Residue swaps in a minibinder against an HU family protein

The target is an HU family DNA-binding protein from Paracoccus sp.: MAHAKGRGEPVPARIVQKKEFLDRVVAASGAGRSAARPIIDAVLEQLGEAIAAGETLAIPPFGKARVSHQRDVRGSDIITMRLRRKSLDGADRLGDADD

The starting design is a 92-residue minibinder: GDEDEIEVIITIYISPEGNGPVRAWLIEPGEEVDEEELVDETVRFAERNPSNAQIFVPENASEERRRRARRLIILLLTLFYLAALDAFLRRQ

A model of the two together, with the target as the first chain:
């Protein structure tokens, strides 16, 4: 890696798609799917608006996140976020699903 | 305490087709990071690898730290990718 000293080969990761994310939230909360869906849609919309506006998000237990760089390259958007968060067991529970 | 905190940098690339790589770095306390270089590398990576997600973790991190960081990073990647994609789709 030309810019990240002390790191080996990257670990492959899987992006959780919206349907699977919704399913996990329903399971964790016990809410009905029809009640949960519009709330999750609104959360994603507000996060998208904040990212597009370059706003800082400070929402425990999620943490504090901000857009640190944003670039447009030939029609592609490249957005960089920095997040700082206390290491909590709650994150382990949300990410405990097999990748 | 500062030792309880995790810092992550996430770069999201969204092409005009609505796809692209997502890359995340677990940052060590006091580590200096040139974000512009991370962005430049992500742009070059995207030209050859349009659909991959990658997590960069320090080699000397313990297995427990790696596992916890990976879980947190996947959550963050999911949330920020979905949010950025939503903003992109609303522009079309």

The site has both strand edges and nonpolar surface. The binder's first strand pairs with the target strand running from D77 to R85, and its third strand pairs with target V11 and A13. Its second helix lies across target F21, L47, F62, M81 and L83.

All structures and binding outcomes here are computed, not measured. Each design is compared with the parent sequence, meaning the best one up to that point. Residues belong to the binder unless marked as the target's.

Design 1. Gain, loss or no change in predicted binding from I6L/L38G? I6, in the first strand, forms a backbone hydrogen bond with target R85. L38, in the first helix, only grazes target H3.

Prediction: Loss. L6 keeps the backbone bond and G38 still grazes the target, so these contacts explain little. Glycine may destabilize the helix, although this design does not separate the two swaps. The parent sequence stays.

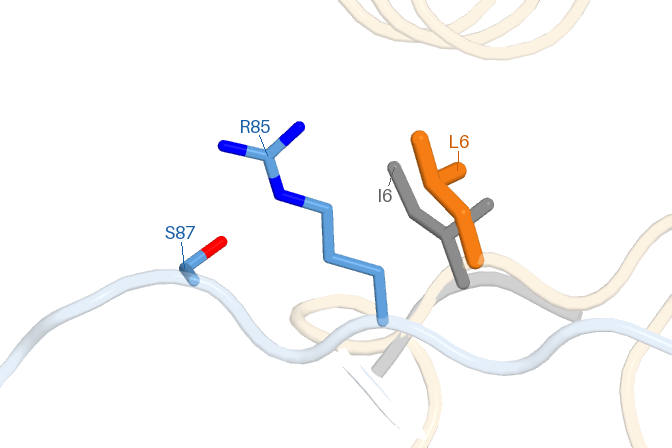
I6L near target R85 and S87, with the old side chain gray, the new one orange and target residues blue. The close-ups each come from a single predicted structure, whose polar contacts are dashed; the text goes by what most predictions agree on, which may be fewer bonds.

Design 2. What is the expected binding outcome of D4W/R68H relative to the parent sequence? D4, in the opening loop, has a backbone hydrogen bond with target S87. R68, in the second helix, forms a salt bridge with target D89.

Prediction: Likely comparable, so neither swap is kept. Both bonds disappear, with W4 only brushing target R85 and K86, while E47 gains a salt bridge with target R74. The lost bonds may be dispensable, or the new one may offset them.

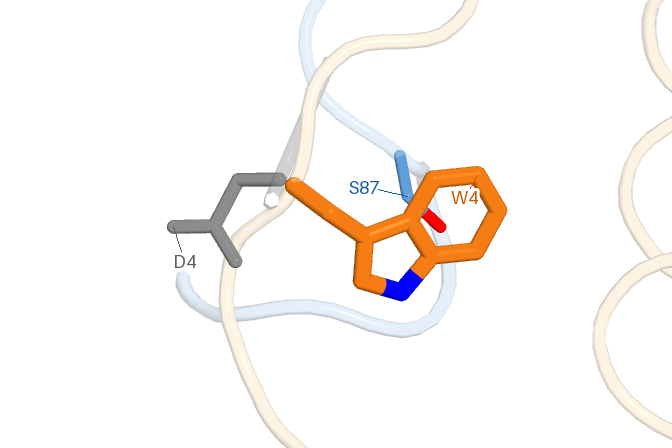
D4W beside target S87.

Design 3. Is the predicted effect of L72F/A87N on affinity positive, negative or null? Both positions are in the second helix, where L72 rests against target R85 and A87 against target G48.

Prediction: Positive, and L72F/A87N enters the parent sequence. F72 touches target L83 as well as R85, N87 stays against target G48, and E7 gains a salt bridge with target R84. The aromatic ring plausibly covers more nonpolar surface, but either swap could contribute.

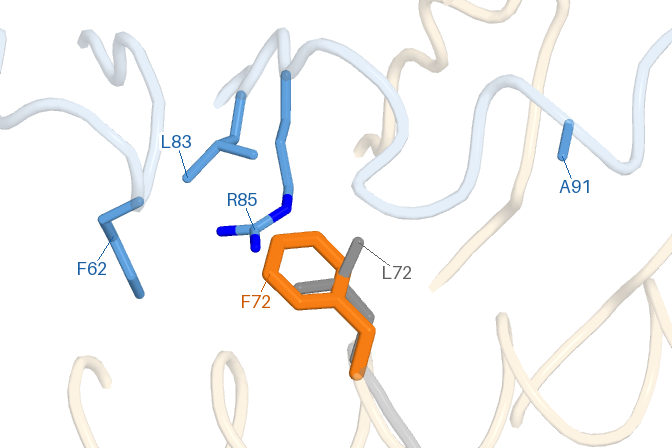
L72F among target F62, L83, R85 and A91.

Design 4. Does I12S/E35T/E64L reduce predicted binding? I12, in the first strand, pairs through its backbone with target I79. E35, in the first helix, hydrogen-bonds to target S68 and forms a salt bridge with target R82. E64, in the second helix, sits near the similarly charged target D89.

Prediction: Yes, it reduces it, and the swaps are dropped. S12 keeps the backbone bond, T35 loses both polar links, and L64 has no lasting contact. Losing those links, and putting a small polar residue in the strand, may outweigh any relief of charge repulsion.

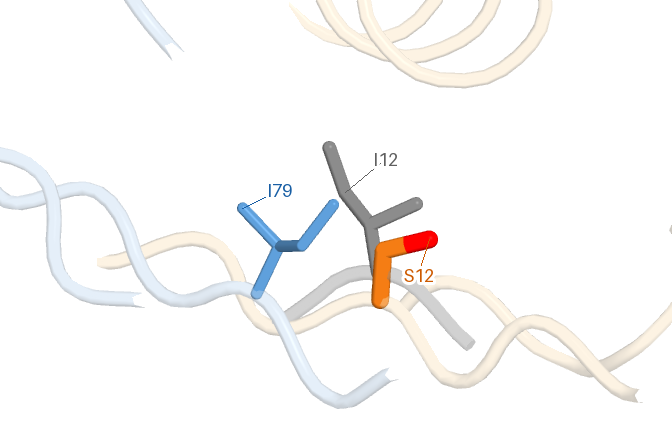
I12S beside target I79.

Design 5. True or false: D2E/P29S is predicted to outperform the parent sequence in binding. Both are loop positions; D2 has no consistent contact, and P29 only skims target R84.

Prediction: False, the two would tie. Neither E2 nor S29 engages the target, which suggests that these loop positions contribute little. The parent sequence is unchanged.

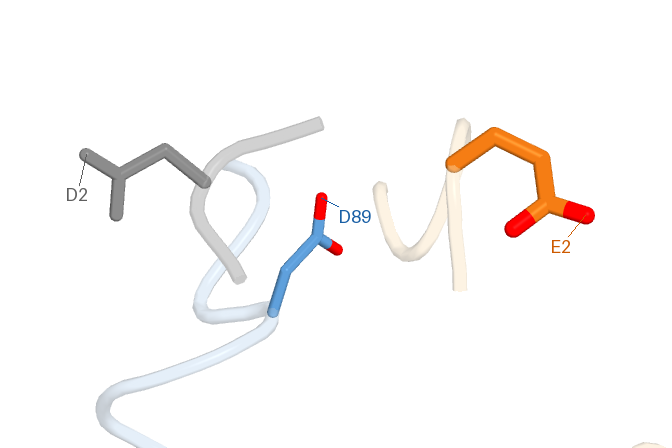
D2E near target D89, with the old binder laid onto the new pose.

Design 6. Gain, loss or no change in predicted binding from E31S/R90M? E31, in a loop, forms a salt bridge with target R7. R90, at the end of the second helix, forms one with target E45.

Prediction: No change, and the swaps are set aside. S31 only brushes target R82, and M90 leaves the interface. Both bridges vanish at no apparent cost, perhaps because water competes well for charges at the rim.

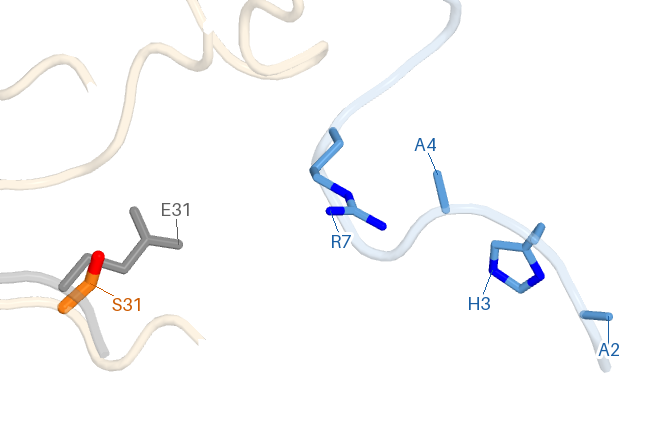
E31S near target A2, H3, A4 and R7.

Design 7. How is T11V/R90K expected to bind relative to the parent sequence? T11, in the first strand, hydrogen-bonds to target T80, and R90 pairs with target E45.

Prediction: Likely improved, so both swaps carry forward. V11 gives up the hydrogen bond and lightly touches target I79 and T80, while K90 keeps the salt bridge. Elsewhere, F80 reaches target L47 and E35 pairs with target R66. Valine suits a strand, but the contacts do not clearly explain the gain or assign it to one swap.

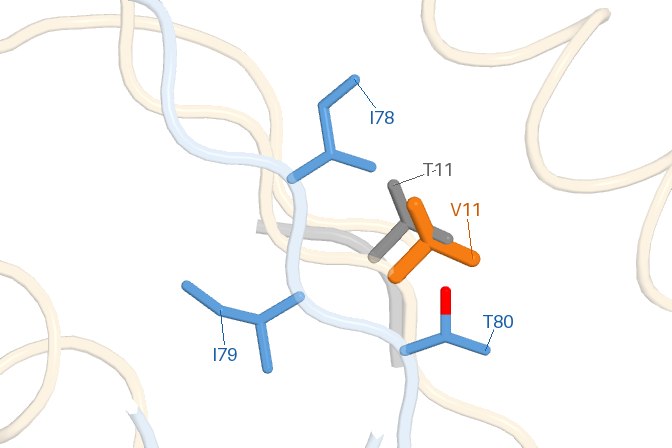
T11V beside target I78, I79 and T80.

Design 8. Is the modelled effect of P58A/N87S on affinity positive, negative or null? P58, in the loop after the third strand, grazes target G6 and R7. N87 lies against target G48.

Prediction: Negative, by a large margin. A58 meets target P10 and S87 hydrogen-bonds to the backbone of target G48, but the binder settles in a different position and A53 loses its pairing with target A13. Proline may have held the loop in a useful shape, though the serine could also be responsible. Both swaps are discarded.

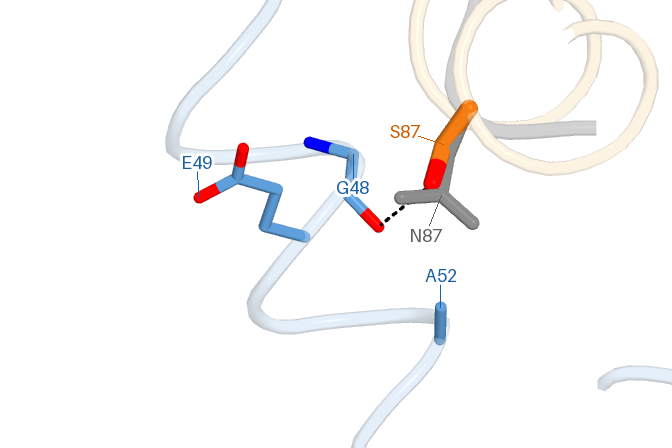
N87S near target G48, E49 and A52.

Design 9. Does I6L/E37A reduce predicted binding? I6 pairs through its backbone with target R85 and now also touches target L88. E37, in the first helix, has no regular partner on the target.

Prediction: No, binding holds, and the parent sequence stays. L6 keeps the backbone bond without the contact to target L88, and A37 remains off the interface. Leucine appears tolerated here, making L38G the likelier cause of the loss in design 1.

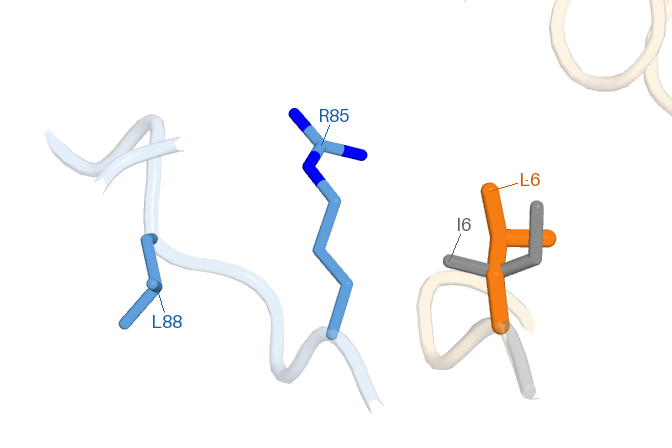
I6L beside target R85 and L88.

Design 10. True or false: S15D/F88H would outperform the parent sequence in predicted binding. S15, in a loop, just reaches target S76. F88, in the second helix, leans against target D77.

Prediction: False, they would tie, so nothing carries forward. D15 remains marginal, while H88 hydrogen-bonds to target D77. One ring seems able to stand in for the other, trading packing for a polar bond.

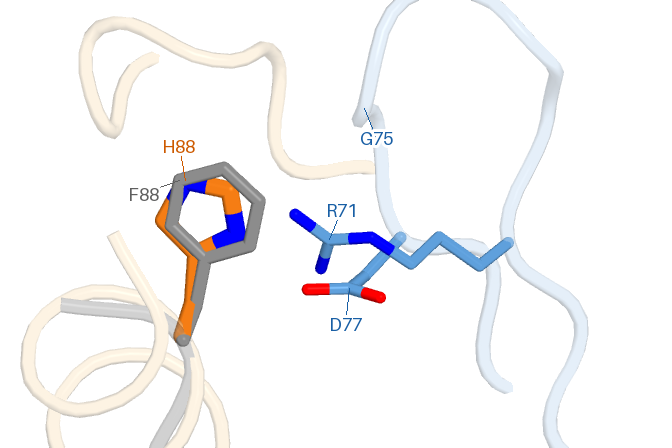
F88H near target R71, G75 and D77.

Design 11. Gain, loss or no change in predicted binding from I27M/R68N? I27, in the second strand, grazes target R7 and R82. R68 forms a salt bridge with target D89.

Prediction: No change, and the parent sequence stands. M27 makes the same faint contacts, and N68 loses the bridge. Together with design 2, this suggests that the charge pair with target D89 is optional.

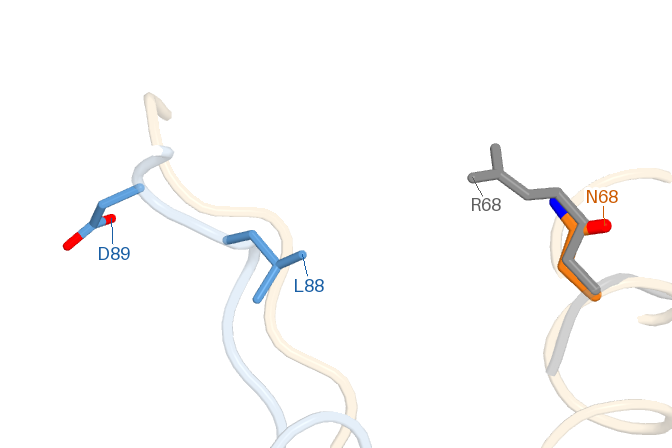
R68N beside target L88 and D89.

Design 12. What binding outcome is expected for E7D/N87A relative to the parent sequence? E7, in the first strand, lies against target R82 and R84 and forms a salt bridge with the former. N87 touches target G48.

Prediction: Likely impaired, so the swaps are left out. D7 bridges to both arginines but no longer lies along target R82, and A87 still touches target G48. Aspartate is shorter and a poorer strand former, which may outweigh the added bridge. Undoing A87N from design 3 could also matter.

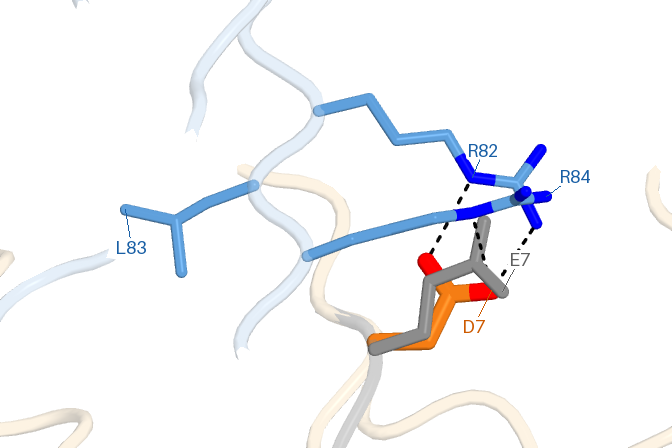
E7D beside target R82, L83 and R84.

Design 13. Is the predicted effect of I10H/P16H/E59Q on affinity positive, negative or null? I10, in the first strand, pairs through its backbone with target M81. P16, in a loop, rests on target G75 and S76. E59, in another loop, lies along target G6 to G8 and hydrogen-bonds to the backbone of both glycines.

Prediction: Strongly negative, and the parent sequence is retained. H10 keeps its backbone bond, H16 only skims target G75, and Q59 still touches target R7 and G8 but loses its hydrogen bonds. Weaker loop contacts and a polar ring in the strand may all contribute.

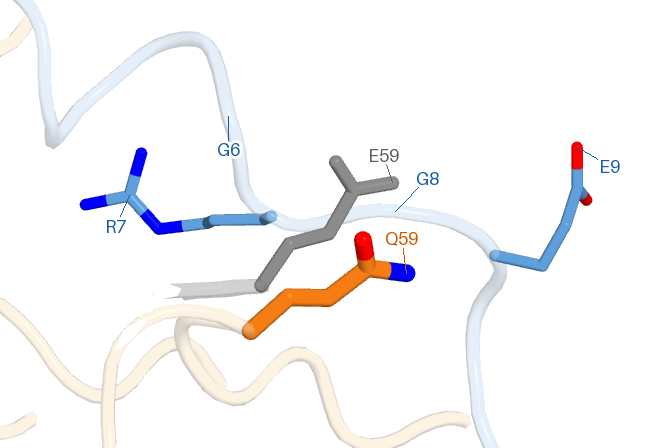
E59Q beside target G6, R7, G8 and E9.

Design 14. Does Y13S/R68Y reduce predicted binding? Y13, in the first strand, hydrogen-bonds to target S76 and covers it and target I78. R68 pairs with target D89.

Prediction: Yes, it reduces it, and neither swap is kept. S13 makes only faint contact with target S76 to I78, while Y68 hydrogen-bonds to target R85. Since other replacements of R68 are tolerated, losing the ring at 13 is the likelier cause: serine is too short to cover that surface.

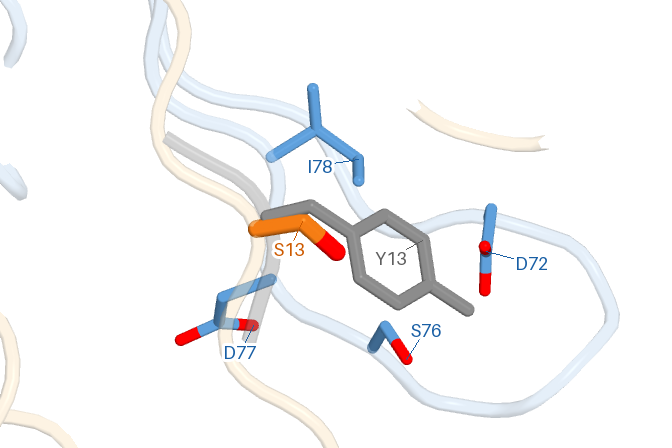
Y13S near target D72, S76, D77 and I78.

Design 15. True or false: E59V/T78I is expected to bind better than the parent sequence. E59 hydrogen-bonds to the backbone of target G6 and G8. T78, in the second helix, touches target V16.

Prediction: False, it would underperform, so the parent sequence stays. I78 extends to target F21, and V59 keeps the backbone bond with target G6 but loses the link to G8. As in design 13, an acid may suit this arginine-bearing target loop better than a neutral residue, though neither design isolates it.

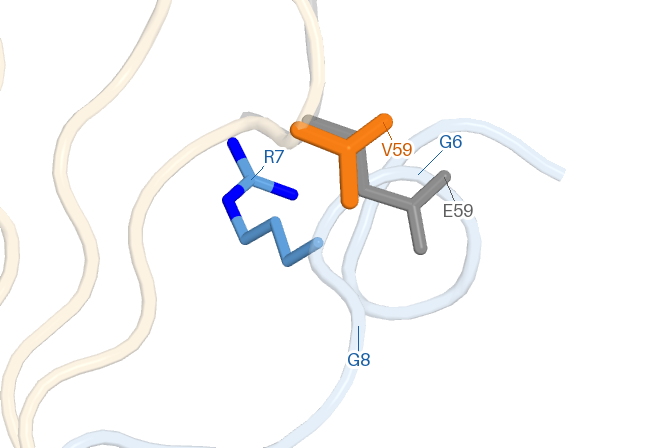
E59V beside target G6, R7 and G8.

Design 16. Gain, loss or no change in predicted binding from Y13S/Q54A/L75E? Y13 covers target S76 and I78. Q54, in the third strand, touches target P10, and L75, in the second helix, meets target F62.

Prediction: Loss, and the swaps are dropped. S13 and A54 make only slight contact, and E75 makes none that persists. The repeated decline with Y13S supports a role for tyrosine, although a charge in place of leucine beside target F62 is probably unhelpful too.

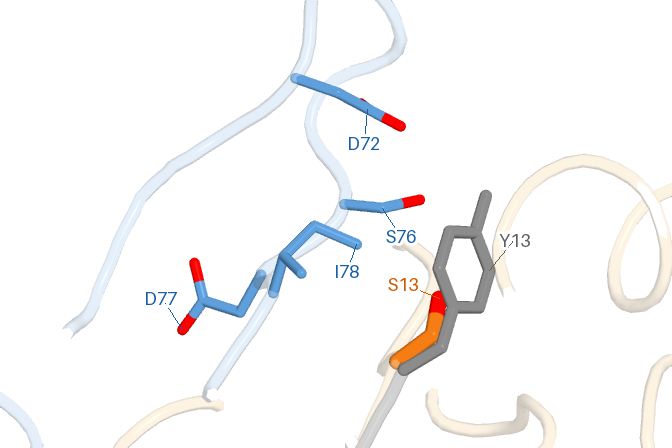
Y13S alongside target D72, S76, D77 and I78.

Design 17. How is F80L/A83R/F88L expected to bind relative to the parent sequence? All are in the second helix. F80 nestles among target L47, I51, L57, M81 and L83; A83 touches target L44 and L47; and F88 leans on target D77.

Prediction: Likely impaired, and severely. L80 retains only target I51, R83 lies against target L44 and E45 but near the positive target K18, and L88 moves to target A52. An underfilled pocket and charge repulsion are both plausible causes. The parent sequence stands.

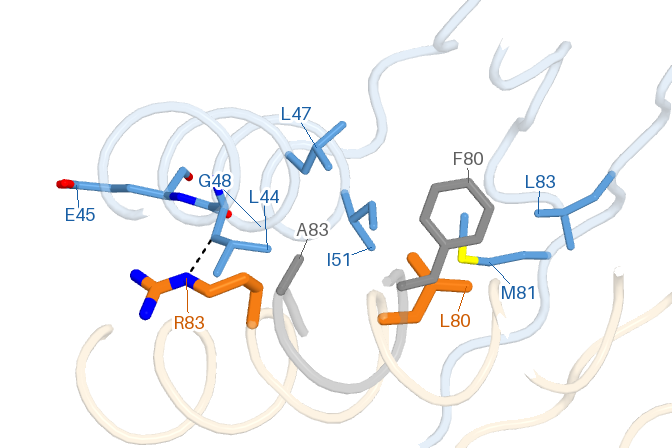
F80L and A83R among target L44, E45, L47, G48, I51, M81 and L83.

Design 18. Is the computed effect of V43I/L77I/Y81R on affinity positive, negative or null? V43, in the first helix, only grazes target I78. L77 and Y81, in the second helix, both touch target I15.

Prediction: Positive, and all three swaps join the parent sequence. I43 sits firmly against target I78, I77 loses its contact, and R81 stays against target I15. Elsewhere, D40 gains a salt bridge with target R71. The longer side chain at 43 may close a gap, but no swap can be credited alone.

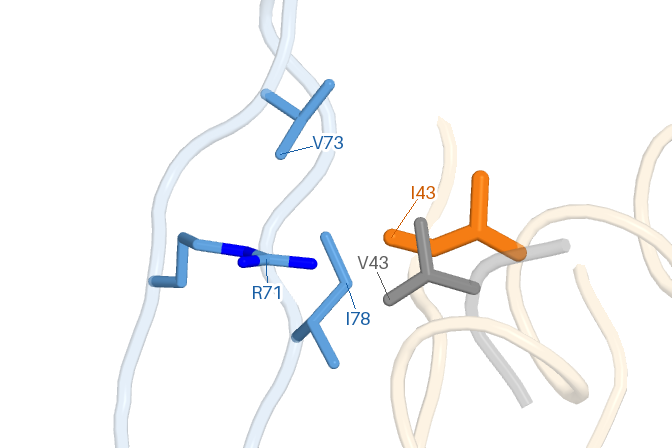
V43I near target R71, V73 and I78.

Design 19. Does F56D/F80L reduce predicted binding? F56, in the third strand, rests on target P10. F80 now sits against target A65, M81 and L83.

Prediction: Yes, it reduces it sharply, and the swaps are discarded. D56 still touches target P10 and adds a salt bridge and a backbone hydrogen bond with target R7. L80 meets target I51 and M81 but loses A65 and L83. Both designs containing F80L fall steeply, suggesting that this pocket needs the larger ring, though losing F56 may add to the cost.

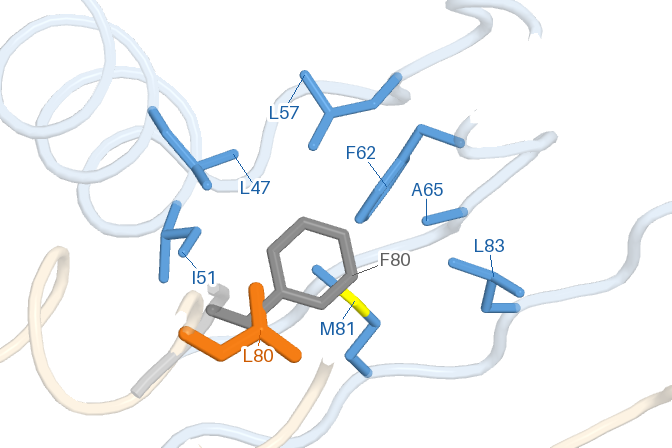
F80L among target L47, I51, L57, F62, A65, M81 and L83.

The best overall is design 18, which carries T11V/V43I/L72F/L77I/Y81R/A87N/R90K. It is predicted to bind far better than the starting design, with a confidently modelled interface.

Its sequence is: GDEDEIEVIIVIYISPEGNGPVRAWLIEPGEEVDEEELVDETIRFAERNPSNAQIFVPENASEERRRRARRFIILLITLFRLAALDNFLKRQ

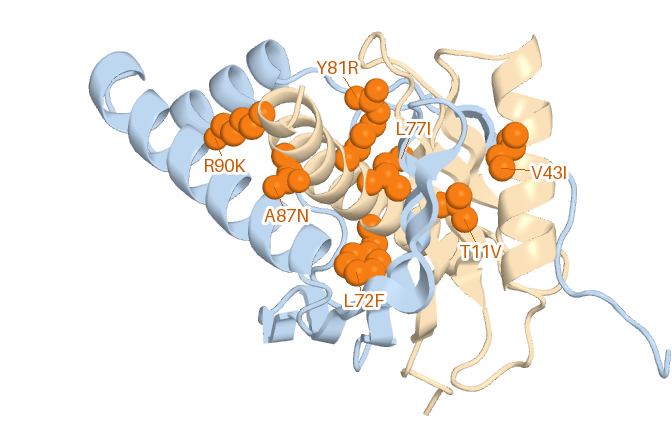
The final complex, with the target pale blue, the binder pale orange and side chains that differ from the start as orange spheres.

Against this target, the predictions favor paired strands backed by a well-filled nonpolar interface, with the caution that every design changes several residues together. Binder positions 6 to 14 pair with target R85 to D77, and positions 53 and 55 with target A13 and V11. The first strand fares best with strand-forming residues such as I10, V11 and I12, with glutamate at 7 facing target R82 and R84. Tyrosine at 13 and isoleucine at 43 cover target I78.

In the second helix, the predictions favor phenylalanine at 80 against target M81 and L83, and at 72 against target F62 and L83. Leucines at 76, 79 and 82 and a small alanine at 83 complete that face, and the best design keeps asparagine at 87 against target G48. Near the target's N-terminal loop, F56, P58 and E59 appear worth preserving.

The salt bridges from positions 31, 68 and 90 seem optional, and new polar bonds do not rescue designs that lose packing. The predictions argue against shrinking the rings at 13 and 80, placing charges at 75 or 83, putting glycine in the first helix, and replacing the first strand's isoleucines with polar residues.